Target, a tail assembly chaperone from an unclassified Yangvirus: MASERYHVLPEGFPITTGAKLLRITEGAVDATVVAAGTPTEMRRLAAKLNAAEESLEKVKALAPEEPST

Starting antibody Fv (H: heavy, L: light, each numbered sequentially): VH: QVQLVESGGGVVRPGRSLRLSCAASGFTISNYEFNWVRQAPGKGLEWVAYIDSSGNQKYYRDSVKGRFTISRDDSKNTLYLQMNSLRTEDTAVYYCARYIYVPIDPEYATPVMDVWGLGTTVTVSS VL: DIVMTQSPLSLSVTPGEPASISCRSSQSLVNSDGKTYLDWYLQKPGHSPQLLIYLASNRLSGVPDRFSGSGSGTEYTLKISRVEAEDVGVYYCMQSRHEPLTFGQGTKLEIK

Predicted complex (target, then binder):
């Protein structure tokens, strides 16, 4: 089951100012830009979103296995 | 499979214009960023232009500013480089290259140019 | 612009022997994330460039482990532990820390 992870793209070329927050599906090579701001703001947002993803993963791992159709 | 194919190159005299196309297949360009990179005959690589996924951020090397325009049409899955007021020093093979984002640790990612097109040749001569 | 200077410009290597290519930048390539924004490309004869190494030392998936990159600050090295026939071509370093992107002048690798 693929999971989402949130990574910061810091300033530098091609980004000249600020930072972006990327959502990346595990195993994918593309990303979605979901926010922009300062590096500090993006790191804080990434930490919150990744923590939420980890909590969701834990809840799914405790549930009974769903039957396939 | 993922592929980029450039077209629109040719032989032109100085002062004329050409429009290069970079057609993508095997993926949709909507969330990707791109560069144009050129290579003069027998010479090394030279970055030309950049466009972000929105099309709102564009950067150019100084020697082409005001003459070249990078653009994208996501509905046609194609990138463009409009080249005006061409000079002999613009003679090169022109590549388009896709950026992807690679996670480098739990916190950060970085863009890299993973797929390059086949190249299209532009010759500007008197 | 950041000047990238490669050495040697040409290298002739016996198959199975190591090769080493140096790259020097006119400014530091270290970014605020602590990473070194230097990439290595190979352009095989008649082909477009292909990425080998990103952020100085990370191999792109599918690149053989005989390729390794190192360095920080302003000095960088690409090493090939055992050169094979398919390694021939021109190697470029590229910096992405500062606008504009700039490449080294290239190092041509040949087999003796």
């Amino acid at each position: 089951m693929a999971s989402e992870r949130y990574h910061v793209l810091p300033e530098g070329f091609p980004i000249t100012t600020g930072a972006k927050l990327l959502r990346i599906t595990e195993g994918a090579v593309d990303a979605t830009v979901v926010a922009a701001g300062t590096p500090t703001e993006m790191r804080r947002l990434a930490a919150k979103l990744n923590a939420a993803e980890e909590s969701l993963e834990k809840v799914k791992a405790l549930a009974p296995e769903e039957p396939s159709t | 499979q993922v592929q980029l194919v450039e077209s629109g190159g040719g032989v032109v005299r100085p002062g004329r214009s050409l429009r290069l196309s970079c057609a993508a297949s095997g993926f949709t360009i909507s969330n990707y960023e791109f560069n144009w990179v050129r290579q003069a005959p027998g010479k090394g690589l030279e970055w030309v232009a950049y466009i972000d996924s929105s099309g709102n951020q564009k950067y150019y090397r100084d020697s082409v500013k005001g003459r070249f325009t990078i653009s994208r049409d996501d509905s046609k899955n194609t990138l463009y480089l409009q080249m005006n007021s061409l000079r002999t020093e613009d003679t090169a093979v022109y590549y388009c290259a896709r950026y992807i984002y690679v996670p480098i640790d739990p916190e950060y990612a970085t863009p890299v140019m993973d797929v390059w097109g086949l190249g299209t040749t532009v010759t500007v001569s008197s | 612009d950041i000047v990238m200077t490669q050495s040697p410009l040409s290298l002739s290597v016996t198959p199975g022997e190591p090769a080493s290519i140096s790259c020097r930048s006119s400014q530091s390539l270290v970014n605020s994330d602590g990473k070194t924004y230097l990439d290595w490309y190979l352009q095989k004869p008649g082909h477009s460039p292909q990425l080998l190494i990103y952020l100085a030392s990370n191999r792109l998936s599918g690149v053989p482990d005989r390729f390794s990159g190192s360095g920080s600050g302003t000095e960088y090295t690409l090493k090939i532990s055992r050169v094979e026939a398919e390694d021939v071509g021109v190697y470029y370093c590229m910096q992405s820390r500062h606008e504009p992107l700039t490449f080294g002048q290239g190092t041509k690798l040949e087999i003796k």

All structures and binding effects here are computed predictions that experiments have yet to confirm.

## Variant 1

Q: H:Y50 rests against target F13 and P14, while L:H98 has no steady target contact. What does H:Y50V/L:H98V do?

A: It is predicted to bind worse than the starting design, and no reliable complex emerges. Valine probably cannot cover F13 and P14 as the ring does, though neither substitution is tested alone.

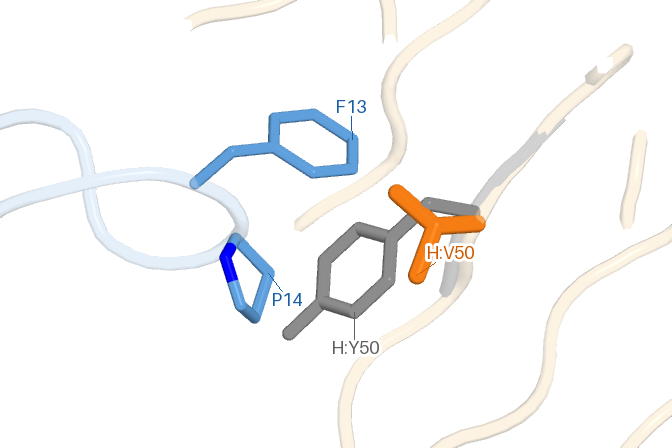
H:Y50V overlaid on the earlier pose, with the old side chain gray, the new one orange, and target F13 and P14 blue. In every panel, a dashed line is a polar contact in that particular model; the text goes by what most predictions agree on, which may be fewer bonds.

## Variant 2

Q: In CDR-H3, H:Y101 contacts target L9, L22 and A31. How does H:Y101L fare?

A: It scores far below the starting design, with its placement uncertain. Leucine is nonpolar like this patch, so the loss suggests that tyrosine's reach or flat shape also matters.

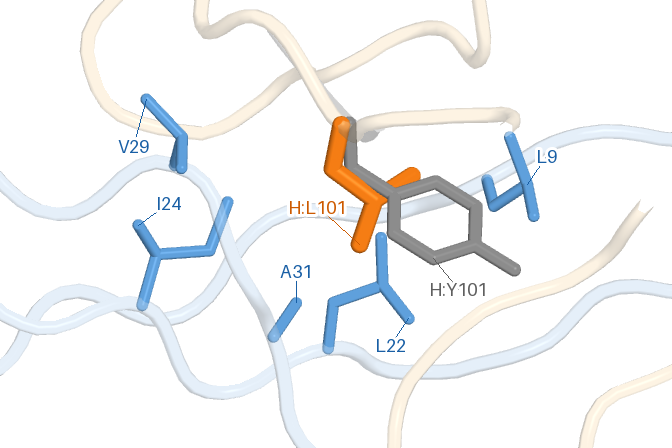
H:Y101L overlaid on the earlier pose, with target L9, L22 and A31.

## Variant 3

Q: Next door, H:I100 lies against target V29. What follows from H:I100D?

A: The variant is expected to be a much weaker binder than the starting design. Its contacts are unresolved, but a charge beside nonpolar V29 is probably costly.

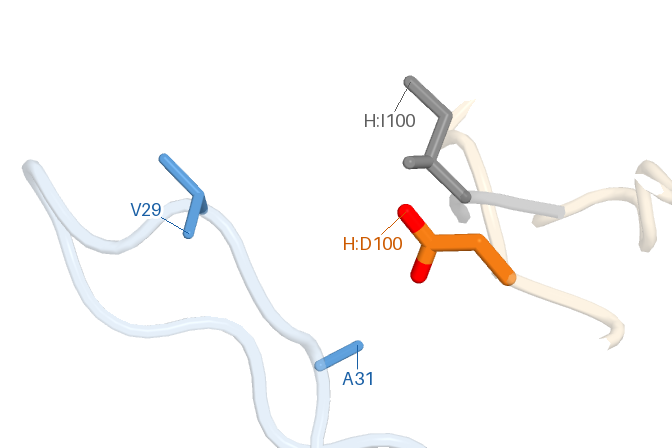
H:I100D with target V29 and A31.

## Variant 4

Q: H:R98, at the base of CDR-H3, only grazes target V29. What happens with H:R98F?

A: It comes out behind the starting design in the prediction, without a dependable pose. So slight a contact does not explain this; arginine may instead support the loop's shape.

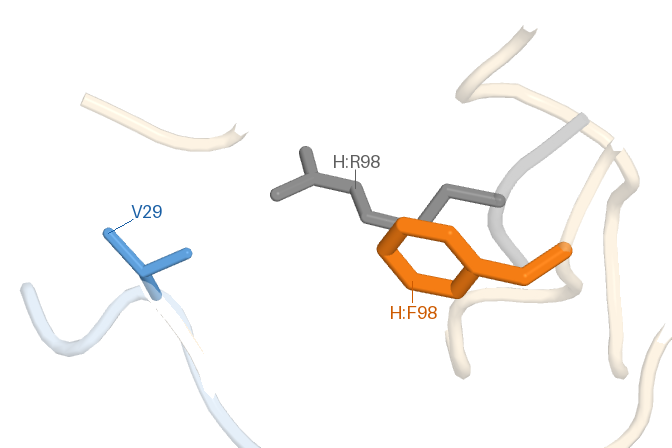
H:R98F with target V29.

## Variant 5

Q: H:P111 in CDR-H3 touches target L9, and L:L101 in CDR-L3 touches target F13. What does H:P111Y/L:L101P do?

A: It is predicted to bind better and becomes the best design so far, carrying both substitutions forward. H:Y111 keeps L9 and also reaches target P14 and I15, while L:P101 retains F13. H:I100 loses target V29. Wider nonpolar coverage by tyrosine may help, but either substitution could be responsible.

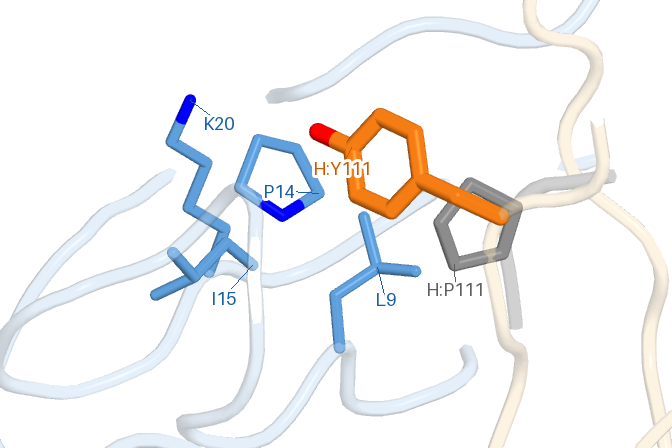
H:P111Y with target L9, P14, I15 and K20.

## Variant 6

Q: H:A109 touches target H7 and hydrogen-bonds backbone to backbone with V8; H:Y111 covers target L9, P14 and I15. How does H:A109W/H:Y111I compare?

A: It scores far below the best design so far and cannot be placed reliably. Tryptophan may crowd the backbone pairing, isoleucine may cover less surface, or both.

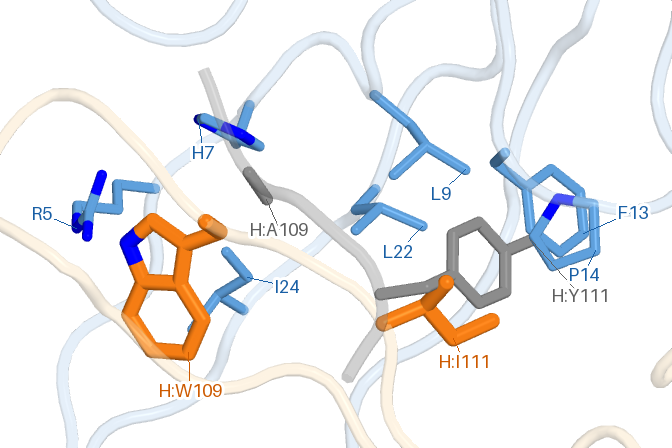
H:A109W/H:Y111I with target H7, L9 and P14.

## Variant 7

Q: H:E33 in CDR-H1 brushes target P14 and K20. What is the effect of H:E33D?

A: Predicted binding is about level with the best design so far, so glutamate stays. The shorter aspartate makes no steady contact, and H:Y111 loses target I15, suggesting that these contacts contribute little.

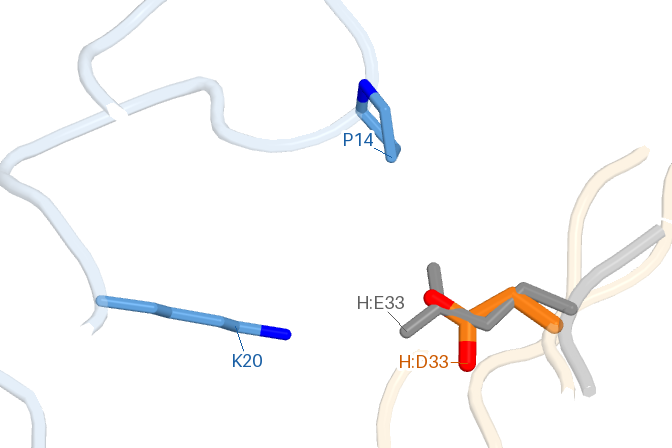
H:E33D with target P14 and K20.

## Variant 8

Q: L:N31 in CDR-L1 hydrogen-bonds to the backbone of target E11, and L:R97 in CDR-L3 skims target G12 and F13. What about L:N31Y/L:R97L?

A: This pair is predicted to bind far more weakly than the best design so far, with no clear pose. Bulky tyrosine may forfeit asparagine's hydrogen bond, although removing arginine could also matter.

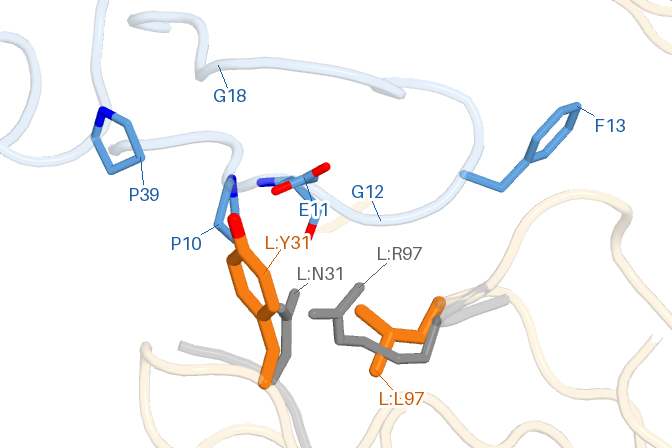
L:N31Y/L:R97L overlaid on the earlier pose, with target E11, G12 and F13.

## Variant 9

Q: H:Y59 in CDR-H2 contacts target F13 and T16, hydrogen-bonding to the latter; H:A109 meets target H7 and V8. What does H:Y59W/H:A109V do?

A: The prediction puts it far behind the best design so far and leaves its contacts uncertain. Tryptophan may lose the T16 bond, and branched valine may fit poorly beside the target strand.

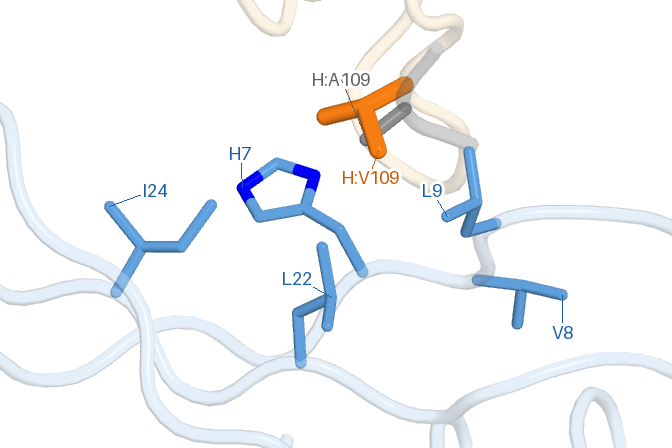
H:A109V with target H7, V8 and L9.

## Variant 10

Q: H:Y99 in CDR-H3 sits against target P14, and L:P101 against target F13. How does H:Y99W/L:P101Y fare?

A: It is expected to be a much weaker binder than the best design so far. No trustworthy pose emerges, but both side chains grow, so either might crowd this target loop.

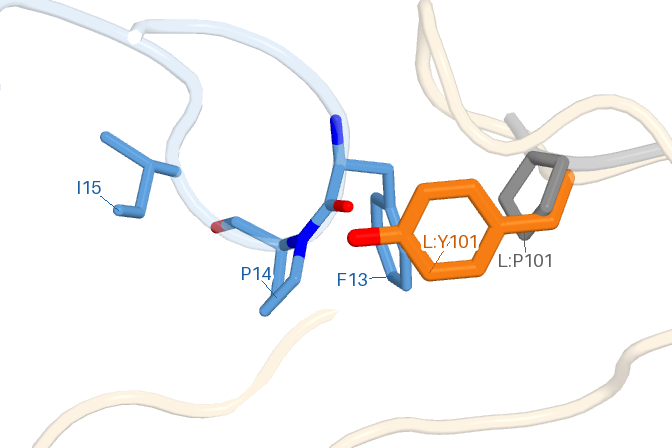
L:P101Y overlaid on the earlier pose, with target F13, P14 and I15.

## Variant 11

Q: H:P106 in CDR-H3 lightly touches target Y6, H7 and N50, while L:E99 in CDR-L3 leans on target F13. What follows from H:P106S/L:E99G?

A: It scores above the best design so far, and both substitutions are kept. H:S106 makes the same light contacts, and L:G99 only grazes F13. These contacts do not explain the gain; added flexibility in either loop might allow a more comfortable fit.

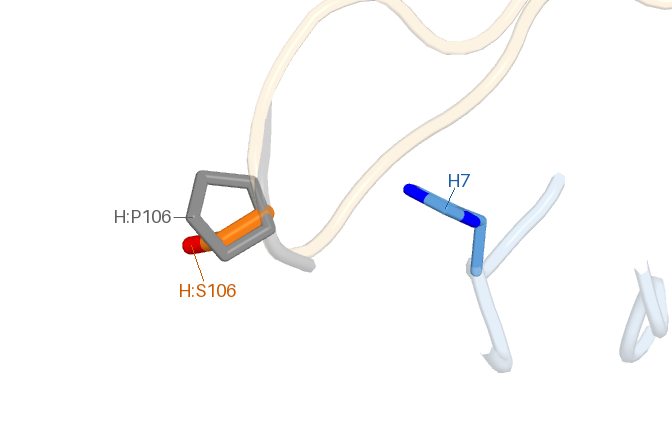
H:P106S with target H7.

## Variant 12

Q: H:Y99 contacts target P14, and H:A109 lies along target H7 and V8. What happens with H:Y99I/H:A109M?

A: It is predicted to bind far worse than the best design so far, and its position is unresolved. Every enlargement of H:A109 so far accompanies a large drop, suggesting limited room. Each has a partner substitution, however, and here losing the H:Y99 ring may contribute.

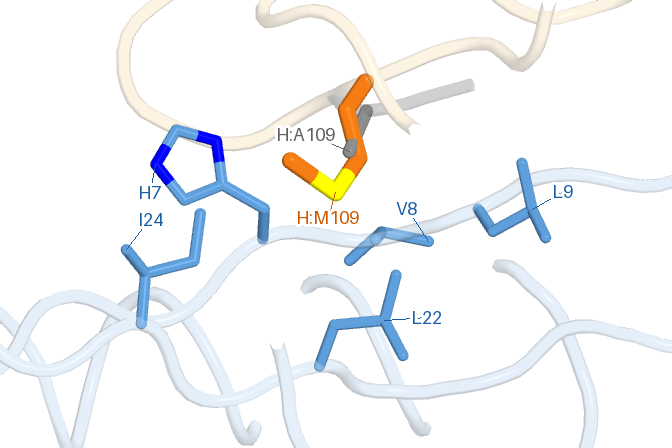
H:A109M with target H7, V8 and L9.

## Variant 13

Q: H:D105 makes a backbone hydrogen bond to target H7, and H:S106 brushes target Y6, H7 and N50. What does H:D105W/H:S106G do?

A: It scores far below the best design so far. H:W105 now lies against target S3, E4, R5 and E26, but the H7 bond disappears, H:G106 has no steady contact, and H:A109 loses H7. The new surface apparently cannot repay a disturbed fit along the strand.

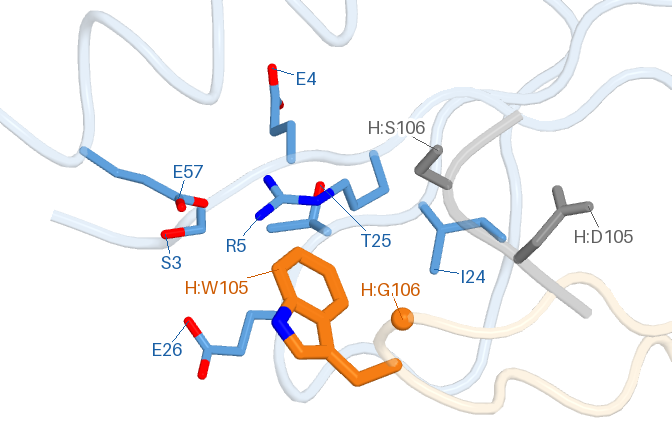
H:D105W/H:S106G with target S3, E4, R5 and E26, the old binder overlaid on the new pose.

## Variant 14

Q: H:Y101 now contacts target L9, L22 and V33. How does H:Y101L fare in this background?

A: It is predicted to bind far more weakly than the best design so far, again without a reliable pose. The same single substitution in two backgrounds strengthens the inference that this patch prefers tyrosine's broad ring.

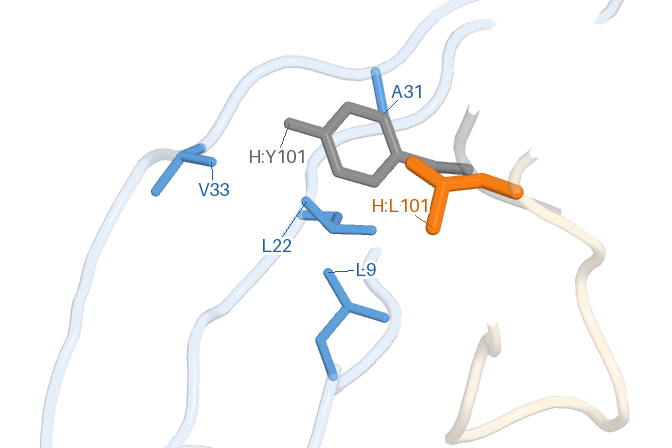
H:Y101L with target L9, L22, A31 and V33.

## Variant 15

Q: L:Y37 in CDR-L1 just reaches target P10. What is the effect of L:Y37F?

A: It comes out ahead of the best design so far in the prediction and is kept. L:F37 settles against target E11 and G12, while L:D33 trades its contact with target P10 for a salt bridge to R43. Removing the hydroxyl probably lets the ring sit closer to the target loop.

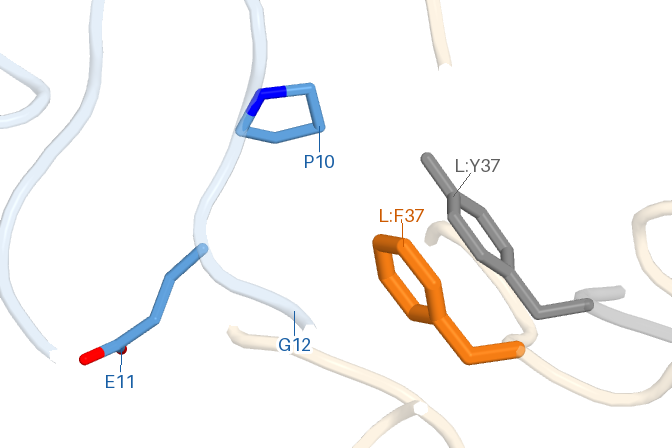
L:Y37F with target P10, E11 and G12.

## What the predictions favor

The overall best design carries H:P106S/H:P111Y/L:Y37F/L:E99G/L:L101P and is predicted to bind far better than the starting design.

Its sequence: VH: QVQLVESGGGVVRPGRSLRLSCAASGFTISNYEFNWVRQAPGKGLEWVAYIDSSGNQKYYRDSVKGRFTISRDDSKNTLYLQMNSLRTEDTAVYYCARYIYVPIDSEYATYVMDVWGLGTTVTVSS VL: DIVMTQSPLSLSVTPGEPASISCRSSQSLVNSDGKTFLDWYLQKPGHSPQLLIYLASNRLSGVPDRFSGSGSGTEYTLKISRVEAEDVGVYYCMQSRHGPPTFGQGTKLEIK

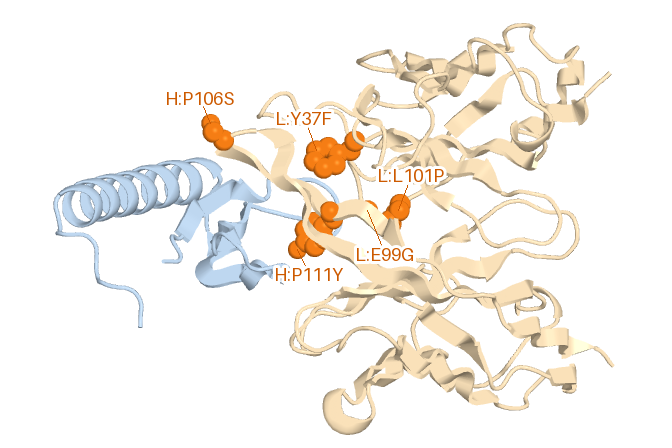
The final complex, with the target pale blue, the binder pale orange and the substituted side chains as orange spheres.

The predictions favor a CDR-H3 that follows the target strand from R5 to L9, with backbone hydrogen bonds from H:D105, H:S106, H:E107 and H:A109. Tyrosines cover the nearby nonpolar surface: H:Y108 on target V8 and P10, H:Y111 on L9, P14 and I15, and, best supported, H:Y101 on L9, L22 and V33.

Target F13 and P14 appear to suit a cradle of rings, supplied by H:W47, H:Y50, H:Y59, H:Y99 and compact L:P101. Beside target E11 and G12, L:F37 is favored over tyrosine. Polar contacts complete the site: L:N31 and L:S96 bond to the target loop's backbone, and acidic L:D33 pairs with target R43.

Single substitutions argue against leucine at H:101, aspartate at H:100 and phenylalanine at H:98. Paired ones suggest, less firmly, keeping H:109 small, preserving the tyrosines and L:N31, and avoiding bulky aromatics at H:105 and L:101.